Q: How can a small protein cover an oily patch while satisfying the charged and polar groups around it? That is the problem at this site on a phosphoribosylpyrophosphate synthetase from the Bacteroidota/Chlorobiota group.

The target sequence, possibly a single domain, is: MYTDLAEAVEELKMKGYNNLFEPDDDAFYCSKLDLREEVPNMKIVETWQFDQGTDPGDESTIYALETKDGVKGYIIISFGTHIDPRKASLIDRLLSRQQ

The starting minibinder is: SRRMTAEEIAERFAEELEKGSVDMEIELPSGERITISMSPGLEELDDEARRALMIFLIRHEQHMFLHKAERNPEDSEFLREIIEKLREEIEELQ

How do they meet?

A: Every structure and binding effect described here is a computed prediction, not a measurement. The binder's second helix lies across the target's strands and a helix, while its second strand and the following loop meet target loops. Each design is compared with the parent sequence, the best so far.

Q: What do M38K, A49E and A52M do together?

A: This design outperforms the start in silico and becomes the parent sequence. On the binder's strand, K38 keeps methionine's contact with target F79 and adds a salt bridge to target E59. On the helix, E49 rests against target P85, which alanine only grazes, and pairs with target R86, while M52 newly brushes the target helix. Complementary charges may help, but no substitution is isolated.

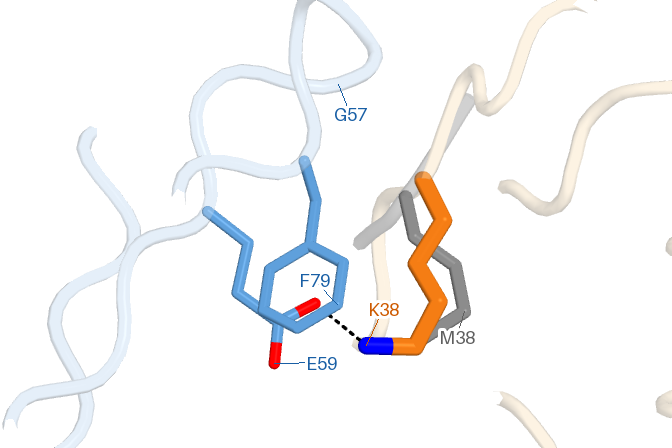
M38K, with the old side chain gray, the new one orange, and target G57, E59 and F79 blue. Only one of the repeated predictions is pictured each time, with dashes for its possible hydrogen bonds; a bond that most other predictions lack is treated as absent in the text.

Q: What about K38R with F56L?

A: The pair is expected to reduce affinity greatly and is dropped. In the parent sequence, K38 pairs with target E59, and helix residue F56 nestles among target F79, A88, I91, D92 and L95. The variant has no reliable placement, so its contacts cannot separate the two effects.

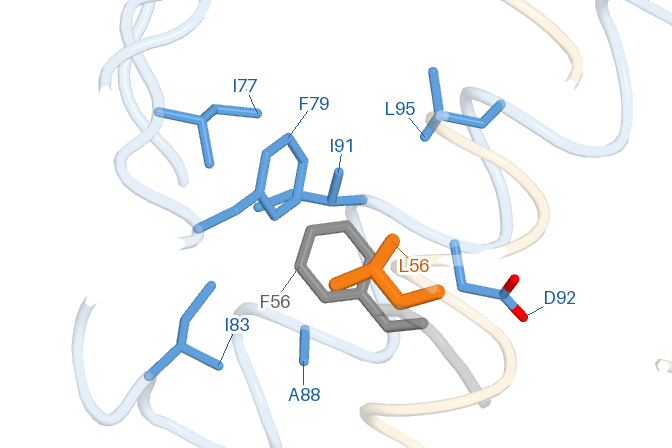
F56L beside target F79, A88, I91 and L95.

Q: And P40D?

A: It underperforms in silico, so proline stays. Binder loop residue P40 makes a backbone hydrogen bond with target I83, whereas aspartate holds no lasting contact, and binder H60 loses target L95. Proline's rigid ring may shape the loop for that bond.

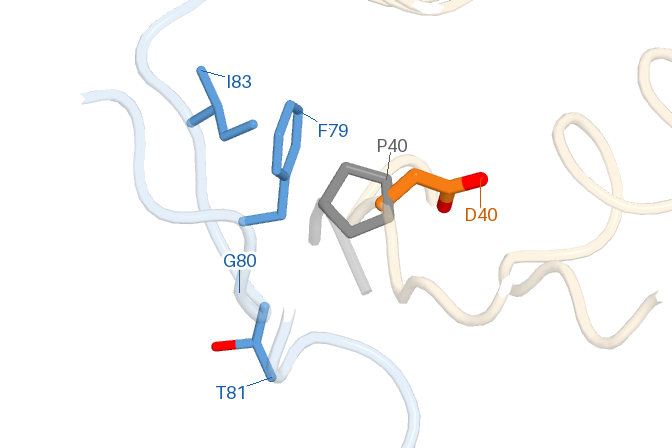
P40D near target F79, T81 and I83.

Q: How does S39A fare?

A: It is expected to enhance affinity and is carried forward. Alanine preserves the loop's backbone hydrogen bond to target F79 and adds contact with target P56, although binder H60 loses target L95. A methyl group plausibly suits that proline ring better than a hydroxyl does.

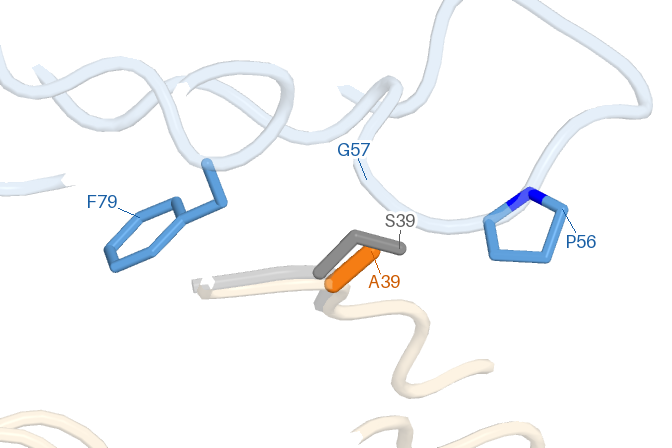
S39A with target P56, G57 and F79.

Q: What happens with S37P?

A: The design underperforms in silico and is set aside. Strand residue S37 hydrogen-bonds to target G57 and E59, while proline, lacking both hydroxyl and backbone NH, merely leans on target E59 and F79. Binder K38 also loses its salt bridge and A39 its contact with target P56, suggesting a displaced segment.

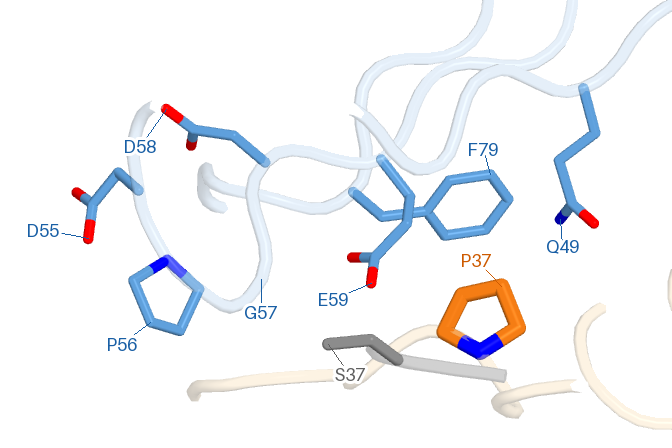
S37P near target G57, E59 and F79.

Q: And L57H with H67Q, both on the second helix?

A: Together they are expected to reduce affinity, so the parent sequence stands. Q67 still touches target T47 and adds a hydrogen bond to its backbone. H57 meets target F79 as leucine does, but binder K38 loses target E59 and F79. A polar ring may suit that oily spot poorly, though this pair alone cannot establish it.

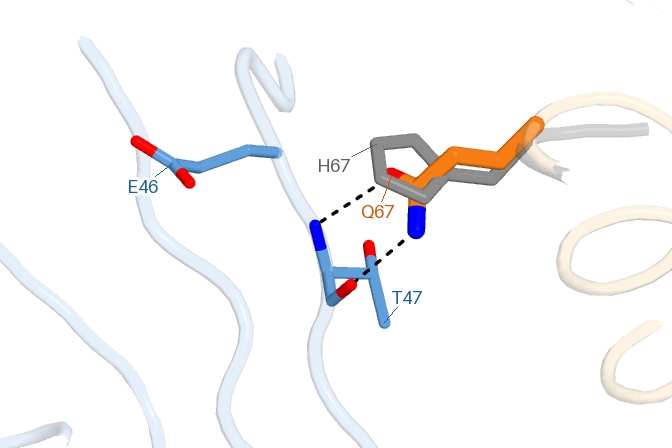
H67Q beside target E46 and T47.

Q: What comes of G41T, E49V and M64E?

A: They underperform severely in silico, and none is kept. In the parent sequence, G41's backbone bonds to target H82, E49 touches target P85, and M64 lies over target T47 and Q49. The variant cannot be placed with confidence; a stiffer loop or a partly buried charge could be responsible.

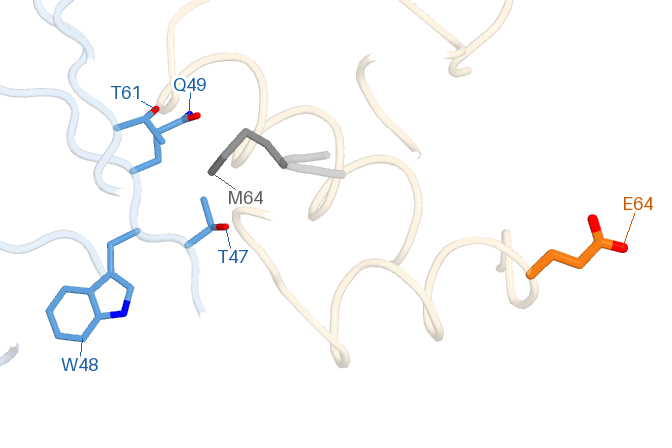
M64E, laid onto the earlier design's pose, with target T47, Q49 and T61.

Q: What does F56L do alone?

A: Predicted affinity falls sharply, and F56 stays. Its ring fits among target I77, A88, I91, D92 and L95, whereas leucine yields no trustworthy complex. Leucine is also hydrophobic, so the ring's size and shape probably matter.

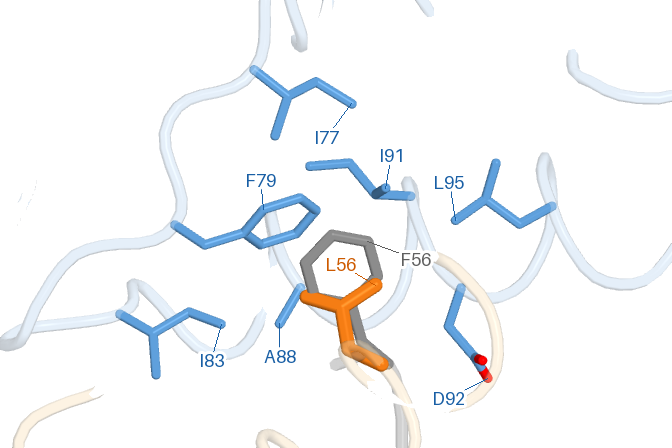
F56L among target I77, A88, I91 and L95.

Q: And H67Q alone?

A: It outperforms the parent sequence in silico and is adopted. Glutamine's amide trades histidine's packing against target T47 for a hydrogen bond to that residue's backbone. Binder M52, F56 and H60 gain target S89, F79 and Q49 respectively, while binder S37 and A39 lose hydrogen bonds. This points to L57H as the liability in the earlier pair.

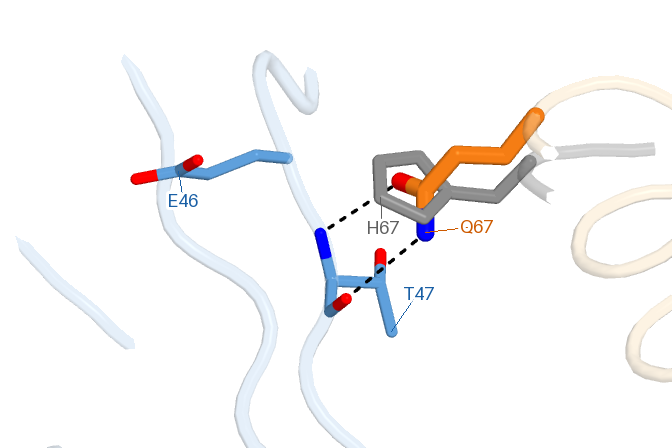
H67Q with target E46 and T47.

Q: How does F56L fare in this background?

A: Again it underperforms heavily in silico and is rejected. The phenylalanine it replaces now reaches target F79 too, and leucine still gives no dependable pose. Q67 apparently cannot compensate.

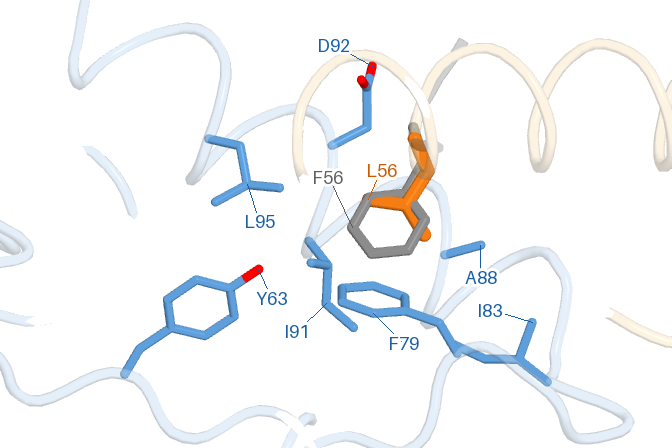
F56L near target F79, I91 and L95.

Q: What about R12E?

A: Expected affinity is about the same, so R12 remains. Neither side chain at this first-helix position steadily touches the target, which may explain why reversing the charge matters little.

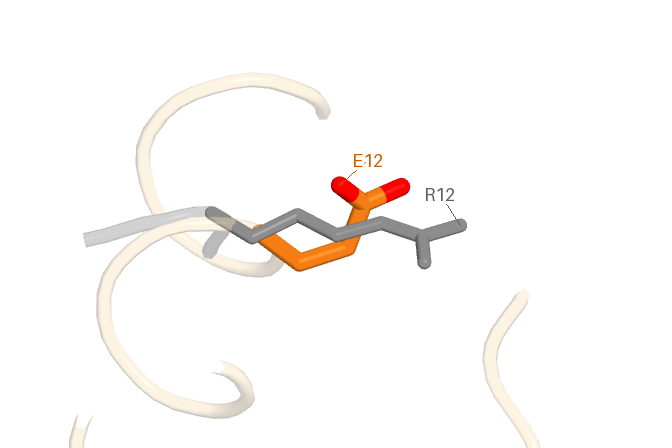
R12E, with no target residue close enough to draw.

Q: And M52L with R59K?

A: A large loss of affinity is predicted, and neither is retained. Helix residue M52 lies against target P85 and S89, while R59 forms a salt bridge with target D92 and touches target L95 and S96. The variant's placement is uncertain. Lysine keeps the charge but lacks arginine's broad guanidinium group, a possible cause that cannot be separated from M52L.

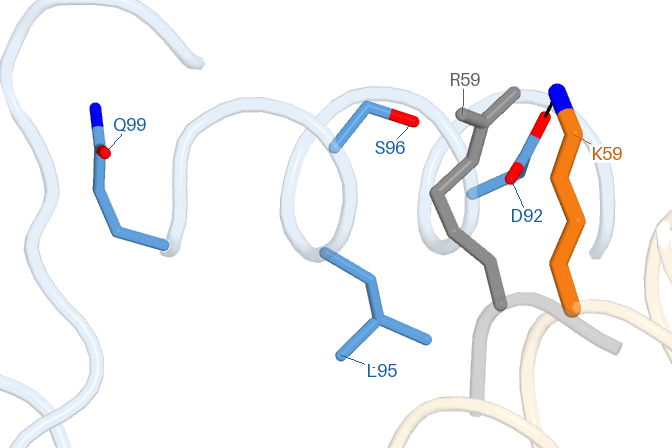
R59K beside target D92, L95, S96 and Q99.

Q: What do K38Y and L66R do?

A: They are expected to enhance affinity, and both join the parent sequence. Y38 gives up the salt bridge to target E59 and settles against target F79. On the helix, R66 touches and hydrogen-bonds to target Q99, where leucine has no lasting partner. Aromatic packing, longer polar reach or both could account for the gain.

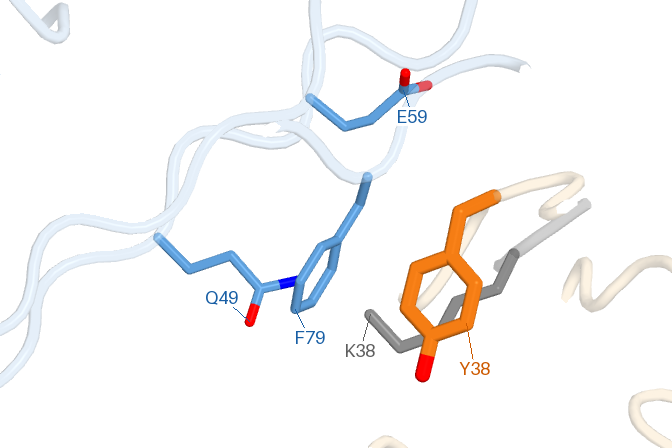
K38Y with target Q49, E59 and F79.

Q: How about S37T, M52I and R71L?

A: The design roughly matches the parent sequence in silico and is not adopted. T37 and L71 shed only faint contacts, and I52 keeps target S89 but loses target P85 and A88. Binder Y38 moves from target F79 to hydrogen-bond with the backbone of target T81 and I83, perhaps offsetting the losses.

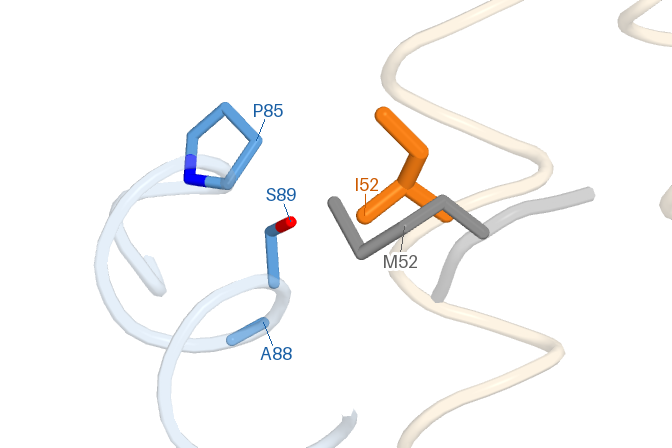
M52I near target P85, A88 and S89.

Q: What does R59Y do?

A: It is expected to reduce affinity steeply, so arginine stays. Tyrosine cannot reproduce the salt bridge to target D92, and no convincing pose emerges. That charge pairing is probably important.

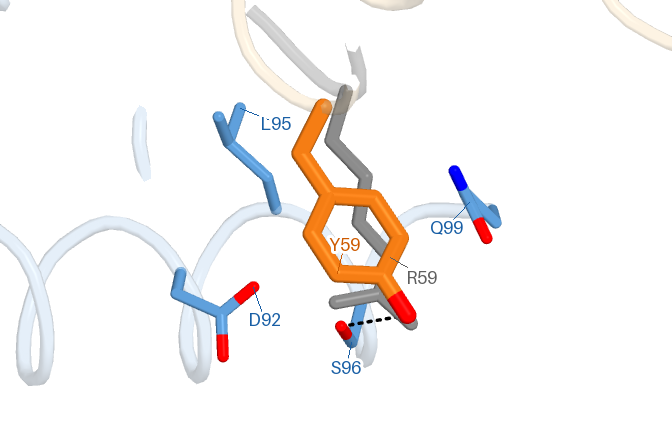
R59Y beside target D92, L95 and S96.

Q: And R59Y together with E49N?

A: This also underperforms by a wide margin in silico and is discarded. E49 normally rests on target P85, but asparagine's contacts cannot be read from so uncertain a complex. R59Y alone could explain the result.

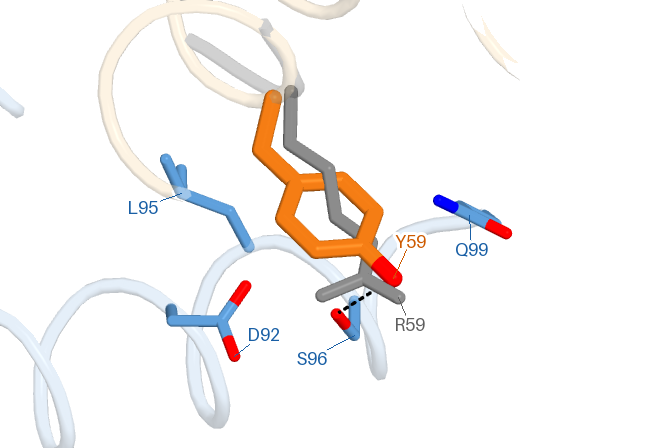
R59Y with target D92, S96 and Q99.

Q: What about I36N with H63S?

A: Affinity is expected to drop, leaving the parent sequence unchanged. Binder position 36 has no steady target contact either way. S63 keeps histidine's hydrogen bond to target T47 but loses its packing against target I44, T47 and L95. Lost bulk is a plausible cause, though N36 might also unsettle the binder's strand.

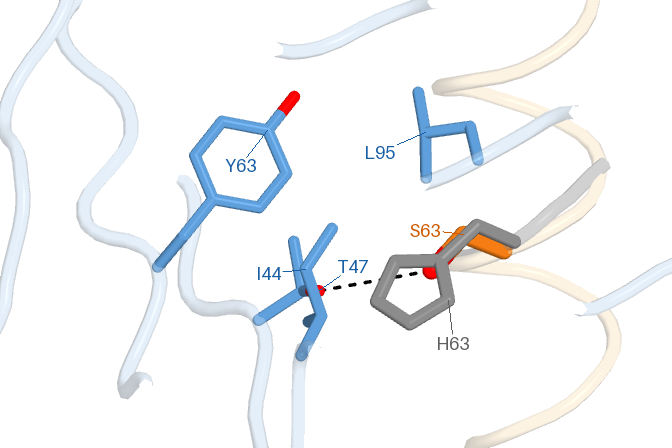
H63S among target I44, T47, Y63 and L95.

Q: And A39F with F56E?

A: The pair underperforms drastically in silico and is left behind. A39 only skims target F79 and G80, while F56 fills the largely nonpolar pocket. No credible placement is found for the variant. Burying glutamate there is probably costly, and a bulky F39 may crowd the loop.

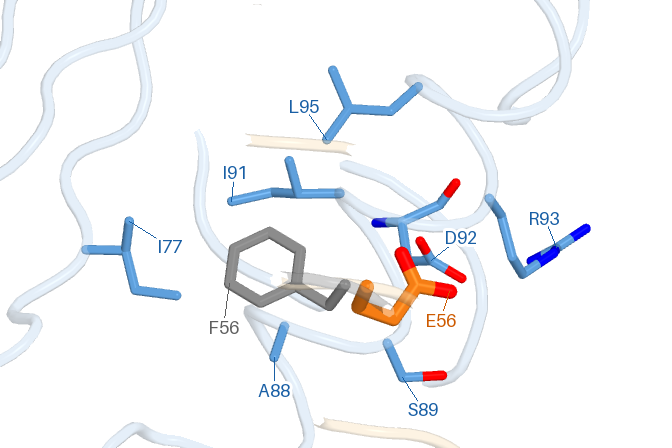
F56E, laid onto the earlier design's pose, with target I77, I91, D92 and L95.

Q: Which design is best overall?

A: The one carrying M38Y, S39A, A49E, A52M, L66R and H67Q, which far outperforms the start in silico and has a confidently predicted interface.

Its sequence is: SRRMTAEEIAERFAEELEKGSVDMEIELPSGERITISYAPGLEELDDEERRMLMIFLIRHEQHMFRQKAERNPEDSEFLREIIEKLREEIEELQ

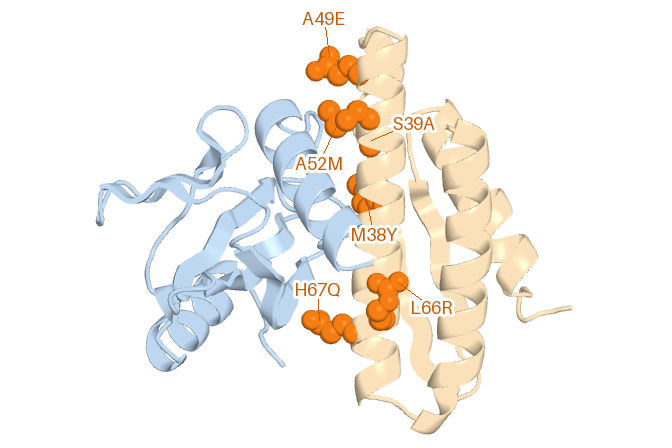
The final complex, with the target pale blue, the binder pale orange, and side chains that differ from the start as orange spheres.

Q: What does this target want from a binder?

A: The predictions favor a helix with phenylalanine at 56 in the pocket around target I77, F79, I91 and L95, and arginine at 59 against target D92. They also favor glutamine at 67 for the backbone of target T47, and alanine at 39 and proline at 40 in the binder's loop.

Evidence from combined substitutions is less direct. It supports nonpolar L57 and aromatic Y38 against target F79, E49 and M52 along the target helix, histidine's bulk at 63, and R66 reaching target Q99.

The predictions argue against shrinking or charging binder position 56, replacing R59, or putting proline in the strand at 37.